# Side-chain changes in a nanobody against a Pantoea DUF4222 protein

The target is a DUF4222 domain-containing protein from Pantoea.

Target sequence: MTKETDRLSQALLRRHGIGVRQKRIHFRGRDLLFQLRNARYDVFNGDRCIATVETNNIHDAIKQFKALDTPVEK

Starting nanobody, numbered sequentially along the chain: EVQLVESGGGLVQPGRSLTLSCAASGFPSRGYVNGWYRQAPGKQRELVAAIYLGATKYADSVKGRFTISRDNAKNSIYLQMNSLRPEDTALYYCAATYPGGGGRVTYWGQGTQVTVSS

In silico complex, binder last:
Amino acid sequence: MTKETDRLSQALLRRHGIGVRQKRIHFRGRDLLFQLRNARYDVFNGDRCIATVETNNIHDAIKQFKALDTPVEK
Amino acid sequence: EVQLVESGGGLVQPGRSLTLSCAASGFPSRGYVNGWYRQAPGKQRELVAAIYLGATKYADSVKGRFTISRDNAKNSIYLQMNSLRPEDTALYYCAATYPGGGGRVTYWGQGTQVTVSS
């Protein structure tokens, strides 16, 4: 593969969510940072790591986190 | 028939370790959020740890000491408890919650007692 082909392949992977280093979302009143580390995401609320997701795909990480992070019902 | 059965509780000294096991039957635990909850006398039941697929979270009071895991082949959920403290004394429950639901637990286990005392 050429250097340009490698760059285009990596850009395509990132468009499909693979290898995205950081992503911020707003979820249930919190601004959360998803940070890629060693093929997994740490999820931060401020300085606190509140969850970890074993995937290198940001779309999968967000989906799994949202399913895990349910509100406490009274 | 759906069941969650906890085991591994006991009386241990502070600083020691225990492993709790939860055997699930009648449903595939992988399809649910699996959690460990605990309730000390006079206190509300609190979430200790939860796992869904590759995602995990922990109560602040147990981070770095407790580890939740799942063995899909055995349809079982585990809680490794290290560096136990008297404050960890409680009845520990295994639970399964429908993912993305309103937070209501779908299935509860019967509980296993953990007592940490000198």

All structures and shifts in binding described here are computed predictions, not laboratory observations.

## Step 1: R104→F

Does the R104→F variant lose affinity for the target?

Result: Yes, predicted affinity falls sharply. In the starting design, our baseline, R104 in the binder's CDR3 loop only grazes target E73. With an aromatic ring in place of this flexible, charged side chain, the binder has no reliable modelled pose, so contacts cannot explain the loss. R104 stays.

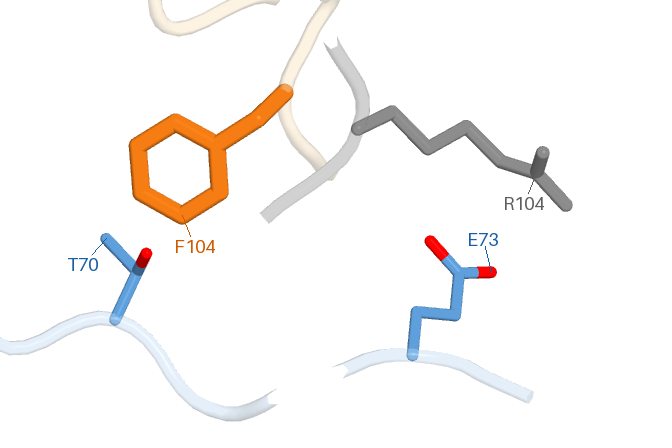
R104→F laid onto the earlier pose near target T70 and E73, with the old side chain gray, the new one orange and target residues blue. Dashes in these pictures mark polar contacts in a single prediction; only those that persist from model to model count as bonds in the text.

## Step 2: A50→W

Does A50→W make this binder stickier to the target?

Result: No, it is predicted to be far less sticky. A50 in CDR2 lightly touches L68 on the target's helix, and the tryptophan variant cannot be placed with confidence. There may be too little room for so large a ring. A50 stays.

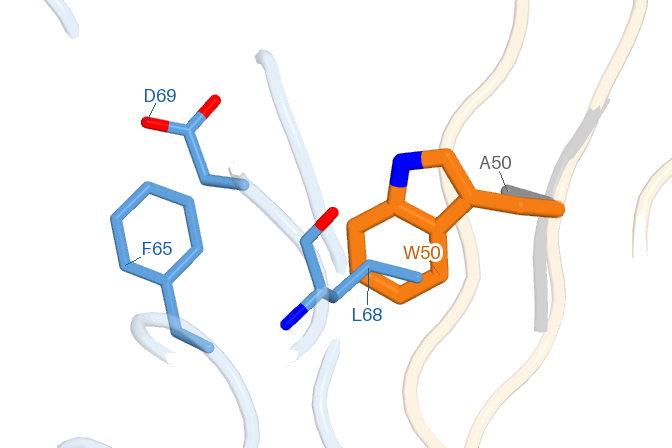
A50→W laid onto the earlier pose, with target F65, L68 and D69.

## Step 3: V33→M

How does V33→M affect recognition of the target?

Result: Predicted recognition suffers badly. V33 in CDR1 rests against target L68, as does methionine, and the backbone of binder A55 gains a hydrogen bond to target Q64. These contacts do not account for the drop, though a longer, more flexible side chain may fit less well. The baseline stands.

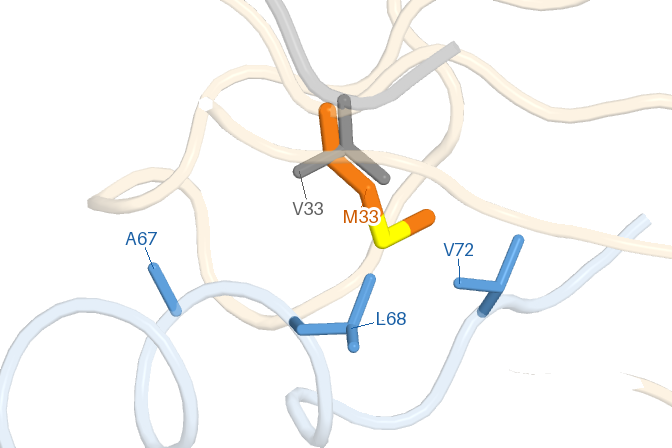
V33→M with target A67, L68 and V72.

## Step 4: V33→F and G102→I

Do V33→F and G102→I together reduce binding?

Result: Yes, they reduce predicted binding. The binder adopts a different pose. Its residue 33 goes from packing against target L68 to having no stable contact, while residue 102 in CDR3 trades slight contact with target P71 and E73 for packing against target D60. Neither change can be blamed alone, and neither is kept.

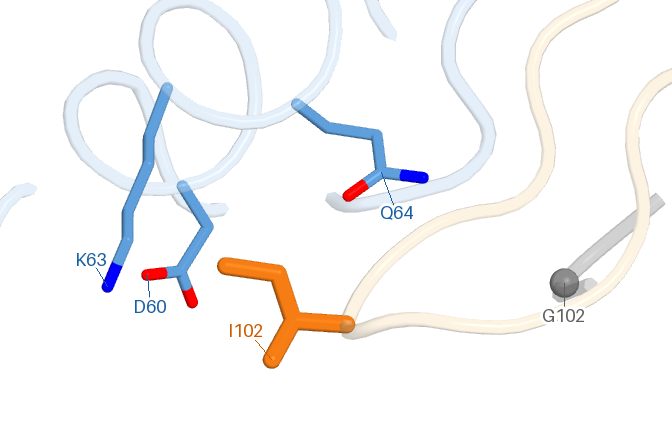
G102→I with target D60, K63 and Q64, the old binder laid onto the new pose.

## Step 5: K57→R

Is binding impaired by K57→R?

Result: Yes, modelled binding is impaired. K57 in CDR2 lies against target A51 and L68, hydrogen-bonds to the L68 backbone and forms a salt bridge with target D69. Arginine keeps the salt bridge and L68 packing but loses the rest. This suggests that lysine's shape matters beyond its charge. K57 stays.

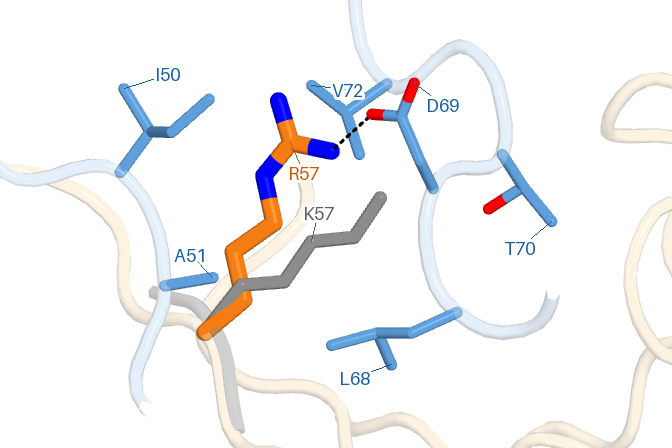
K57→R with target I50, A51, L68, D69, T70 and V72.

## Step 6: L53→G and G103→D

Is the variant with L53→G and G103→D a poorer binder than the baseline?

Result: No, it is predicted to be a better binder. Residue 53 in CDR2 gives up most of its contact with target Q64. In CDR3, G103 brushes target T70 and P71, whereas D103 brushes only P71.

Nearby, binder P99 now packs against target A67, and binder G100 forms a backbone-to-backbone hydrogen bond with it. CDR3 may be better seated, though the two changes' effects cannot be separated. Both enter the baseline.

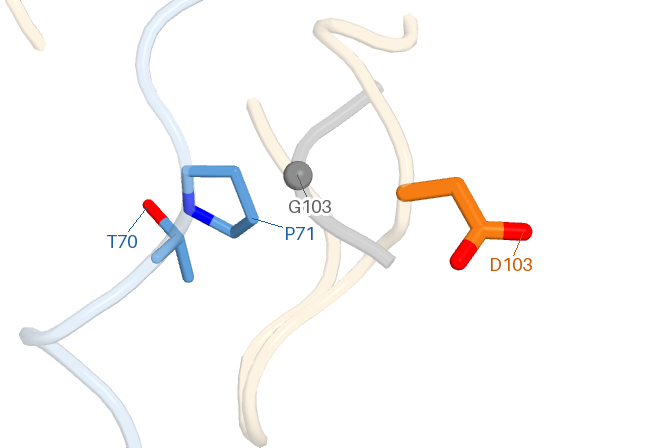
G103→D with target T70 and P71.

## Step 7: V33→I and G102→D

Does the variant with V33→I and G102→D lose affinity?

Result: Yes, the computed loss is large. Binder I33 reaches target A67 as well as L68, while binder D102 loses glycine's faint contact with target T70 and P71. Binder D103 gains packing against T70, but binder P99 and G100 lose their hold on A67. That loss may be the cost, and either change could cause it. Both are dropped.

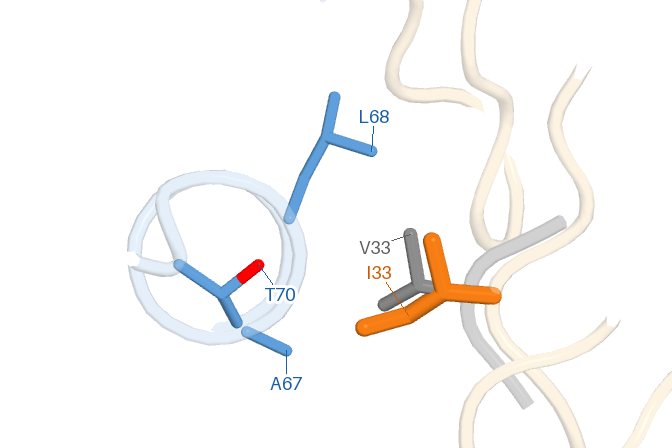
V33→I with target A67, L68 and T70.

## Step 8: T97→S

Does T97→S make the binder stickier?

Result: No, it is predicted to be about equally sticky. T97 in CDR3 only just reaches target T70, and serine makes no lasting contact. Threonine's extra methyl group seems to add little. The baseline keeps T97.

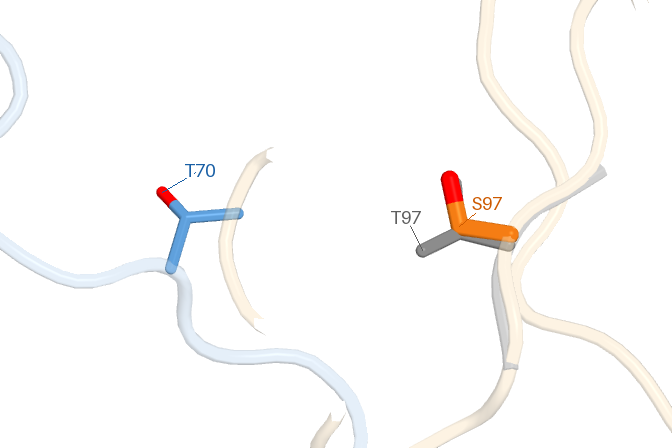
T97→S with target T70.

## Step 9: P99→N

What does P99→N do to recognition of the target?

Result: Predicted recognition suffers. Both residues at this CDR3 position sit against target A67, but with asparagine, binder G100 loses its backbone hydrogen bond to A67. Proline's ring restricts the backbone and probably helps shape the loop. P99 stays.

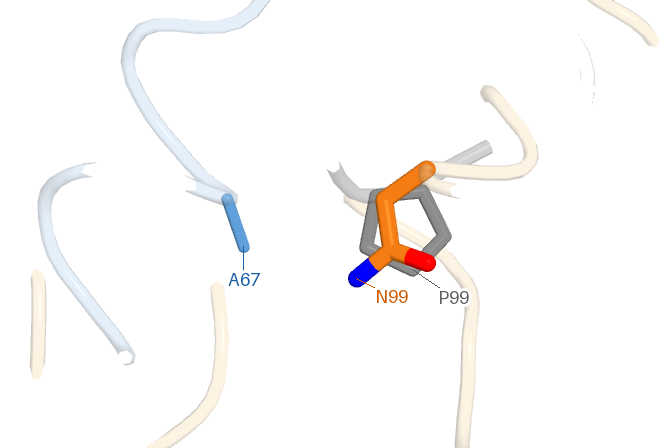
P99→N with target A67.

## Step 10: G54→R

Does G54→R reduce binding to the target?

Result: No, it increases predicted binding. The backbone of G54 in CDR2 hydrogen-bonds to target Q64 and to the backbone of target E54. Arginine preserves these bonds and adds packing against E54, the likely source of the gain. Their opposite charges may help, although no salt bridge appears. R54 joins the baseline.

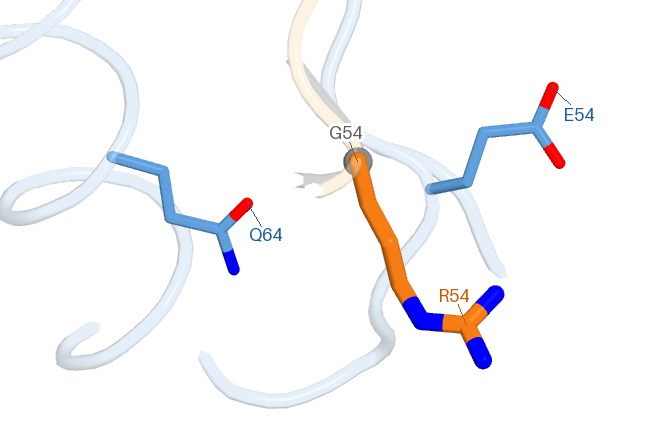
G54→R with target E54 and Q64.

## Step 11: G53→E

Is binding impaired by G53→E?

Result: No, computed binding is preserved. Glutamate at this CDR2 position packs against target Q64, which glycine hardly reaches, and the backbone of binder A55 gains a hydrogen bond to Q64. The cost of shedding water from a charged group may offset these additions. G53 stays.

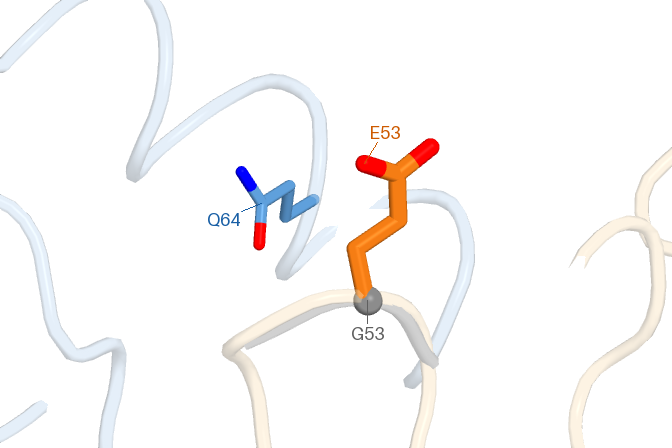
G53→E with target Q64.

## Step 12: R104→Q

Is the R104→Q variant a poorer binder than the baseline?

Result: No, it is predicted to be equivalent. Glutamine loses binder R104's glancing contact with target E73. The positive charge appears dispensable, so step 1 more likely reflects adding phenylalanine than removing arginine. The baseline is unchanged.

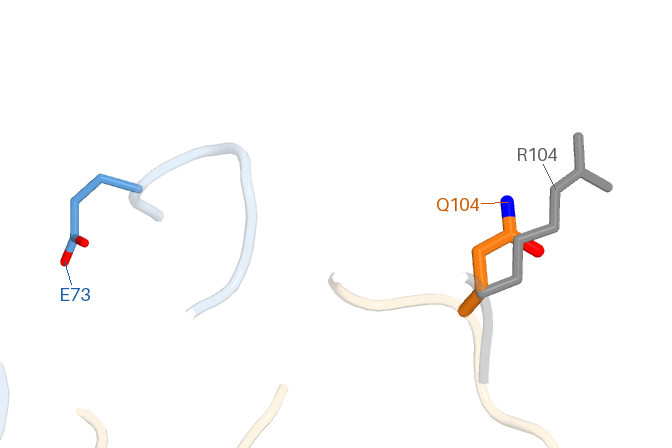
R104→Q with target E73.

## Step 13: G102→L

Does the G102→L variant lose affinity?

Result: No, predicted affinity is preserved. G102 in CDR3 skims target R28, T70 and P71, while leucine skims only P71. There seems to be room for a hydrophobic side chain but little for it to grip. G102 stays.

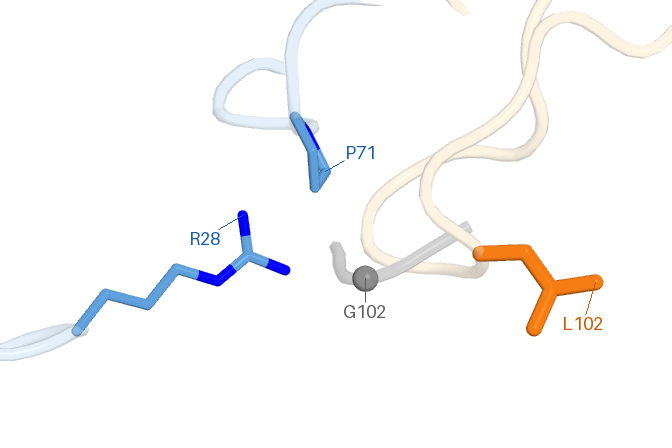
G102→L with target R28 and P71.

## Step 14: A50→Y

Does A50→Y make the binder stickier?

Result: No, it is expected to be much less sticky. Binder A50 makes slight contact with target L68, and the tyrosine variant has no dependable pose to inspect. Taken with tryptophan in step 2, this suggests a space too tight for aromatic rings. A50 stays.

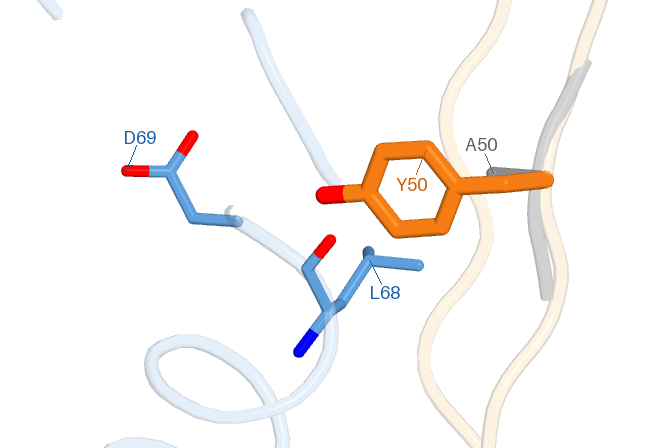
A50→Y laid onto the earlier pose, with target L68 and D69.

## Step 15: D103→P

How does D103→P affect recognition of the target?

Result: Predicted recognition improves. D103 in CDR3 merely brushes target P71, whereas P103 packs against target E73 and forms a backbone-to-backbone hydrogen bond with it. The backbone of binder G100 also gains a hydrogen bond to target T70. Proline may hold the loop in a suitable shape, and removing a negative charge near E73 could help. P103 joins the baseline.

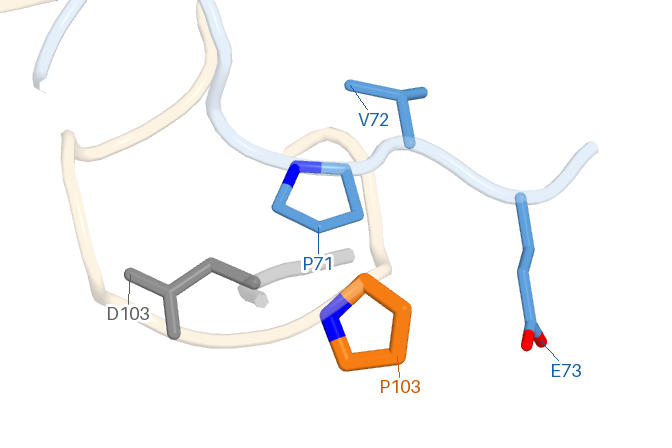
D103→P with target P71, V72 and E73.

## Step 16: G53→Q

Does G53→Q reduce binding to the target?

Result: No, predicted binding holds. Glutamine turns binder G53's marginal contact with target Q64 into packing and a hydrogen bond. The backbone of binder A55 also bonds to Q64, and binder Y37 meets target V72. As with glutamate, the added contacts bring no clear benefit. G53 stays.

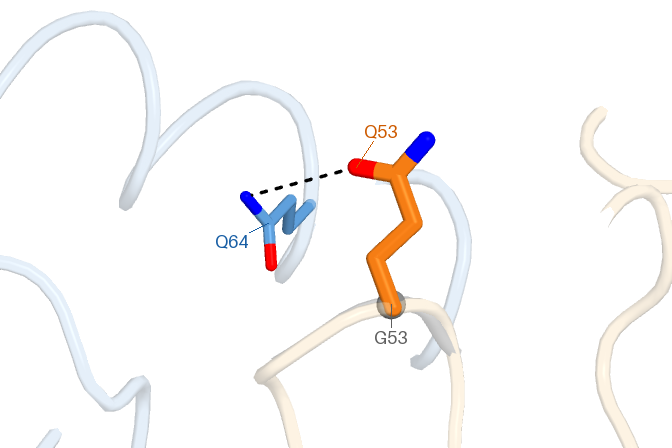
G53→Q with target Q64.

## The resulting design

The best design overall comes from step 15. It differs from the start by L53→G, G54→R and G103→P, and is predicted to bind far better, with a confidently modelled interface.

Final sequence: EVQLVESGGGLVQPGRSLTLSCAASGFPSRGYVNGWYRQAPGKQRELVAAIYGRATKYADSVKGRFTISRDNAKNSIYLQMNSLRPEDTALYYCAATYPGGGPRVTYWGQGTQVTVSS

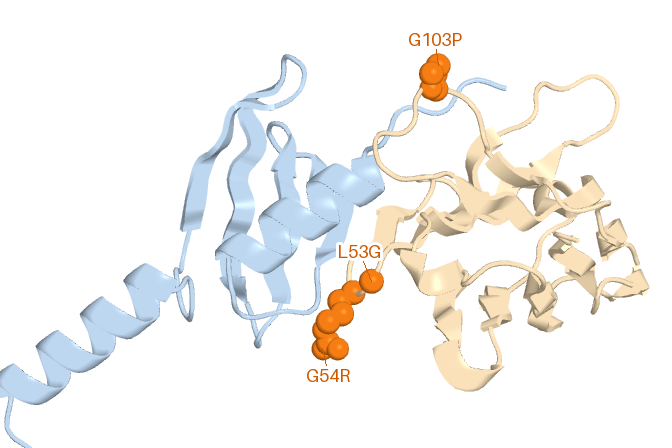
The final complex, with the target pale blue, the binder pale orange and side chains that differ from the start as orange spheres.

## What this target wants from a binder

The predictions favor an interface centred on CDR2. Binder Y52, A55 and K57, with V33 from CDR1, gather around L68 on the target's helix, while binder R54 and T56 pair backbone to backbone with target E54 and T52. In the framework, binder D60 forms a salt bridge with target R48, and binder K63 bonds to the backbone of target C49. Among the side chains compared, the favored ones are compact valine at 33, small alanine at 50, long, positive arginine at 54 and slender lysine at 57. K57's salt bridge to target D69 is absent from the final model, but its packing and hydrogen bond persist.

In CDR3, the predictions favor rigid prolines at 99 and 103, against target A67 and E73, with the backbone of binder G100 bonded to target T70. Other binder positions allow some choice: glycine, glutamate or glutamine at 53, threonine or serine at 97, glycine or leucine at 102, and arginine or glutamine at 104.

The predictions argue against large aromatic rings at 50, phenylalanine at 104, arginine at 57 and asparagine at 99. Larger residues at 33 also look unfavorable, although only methionine is tested alone.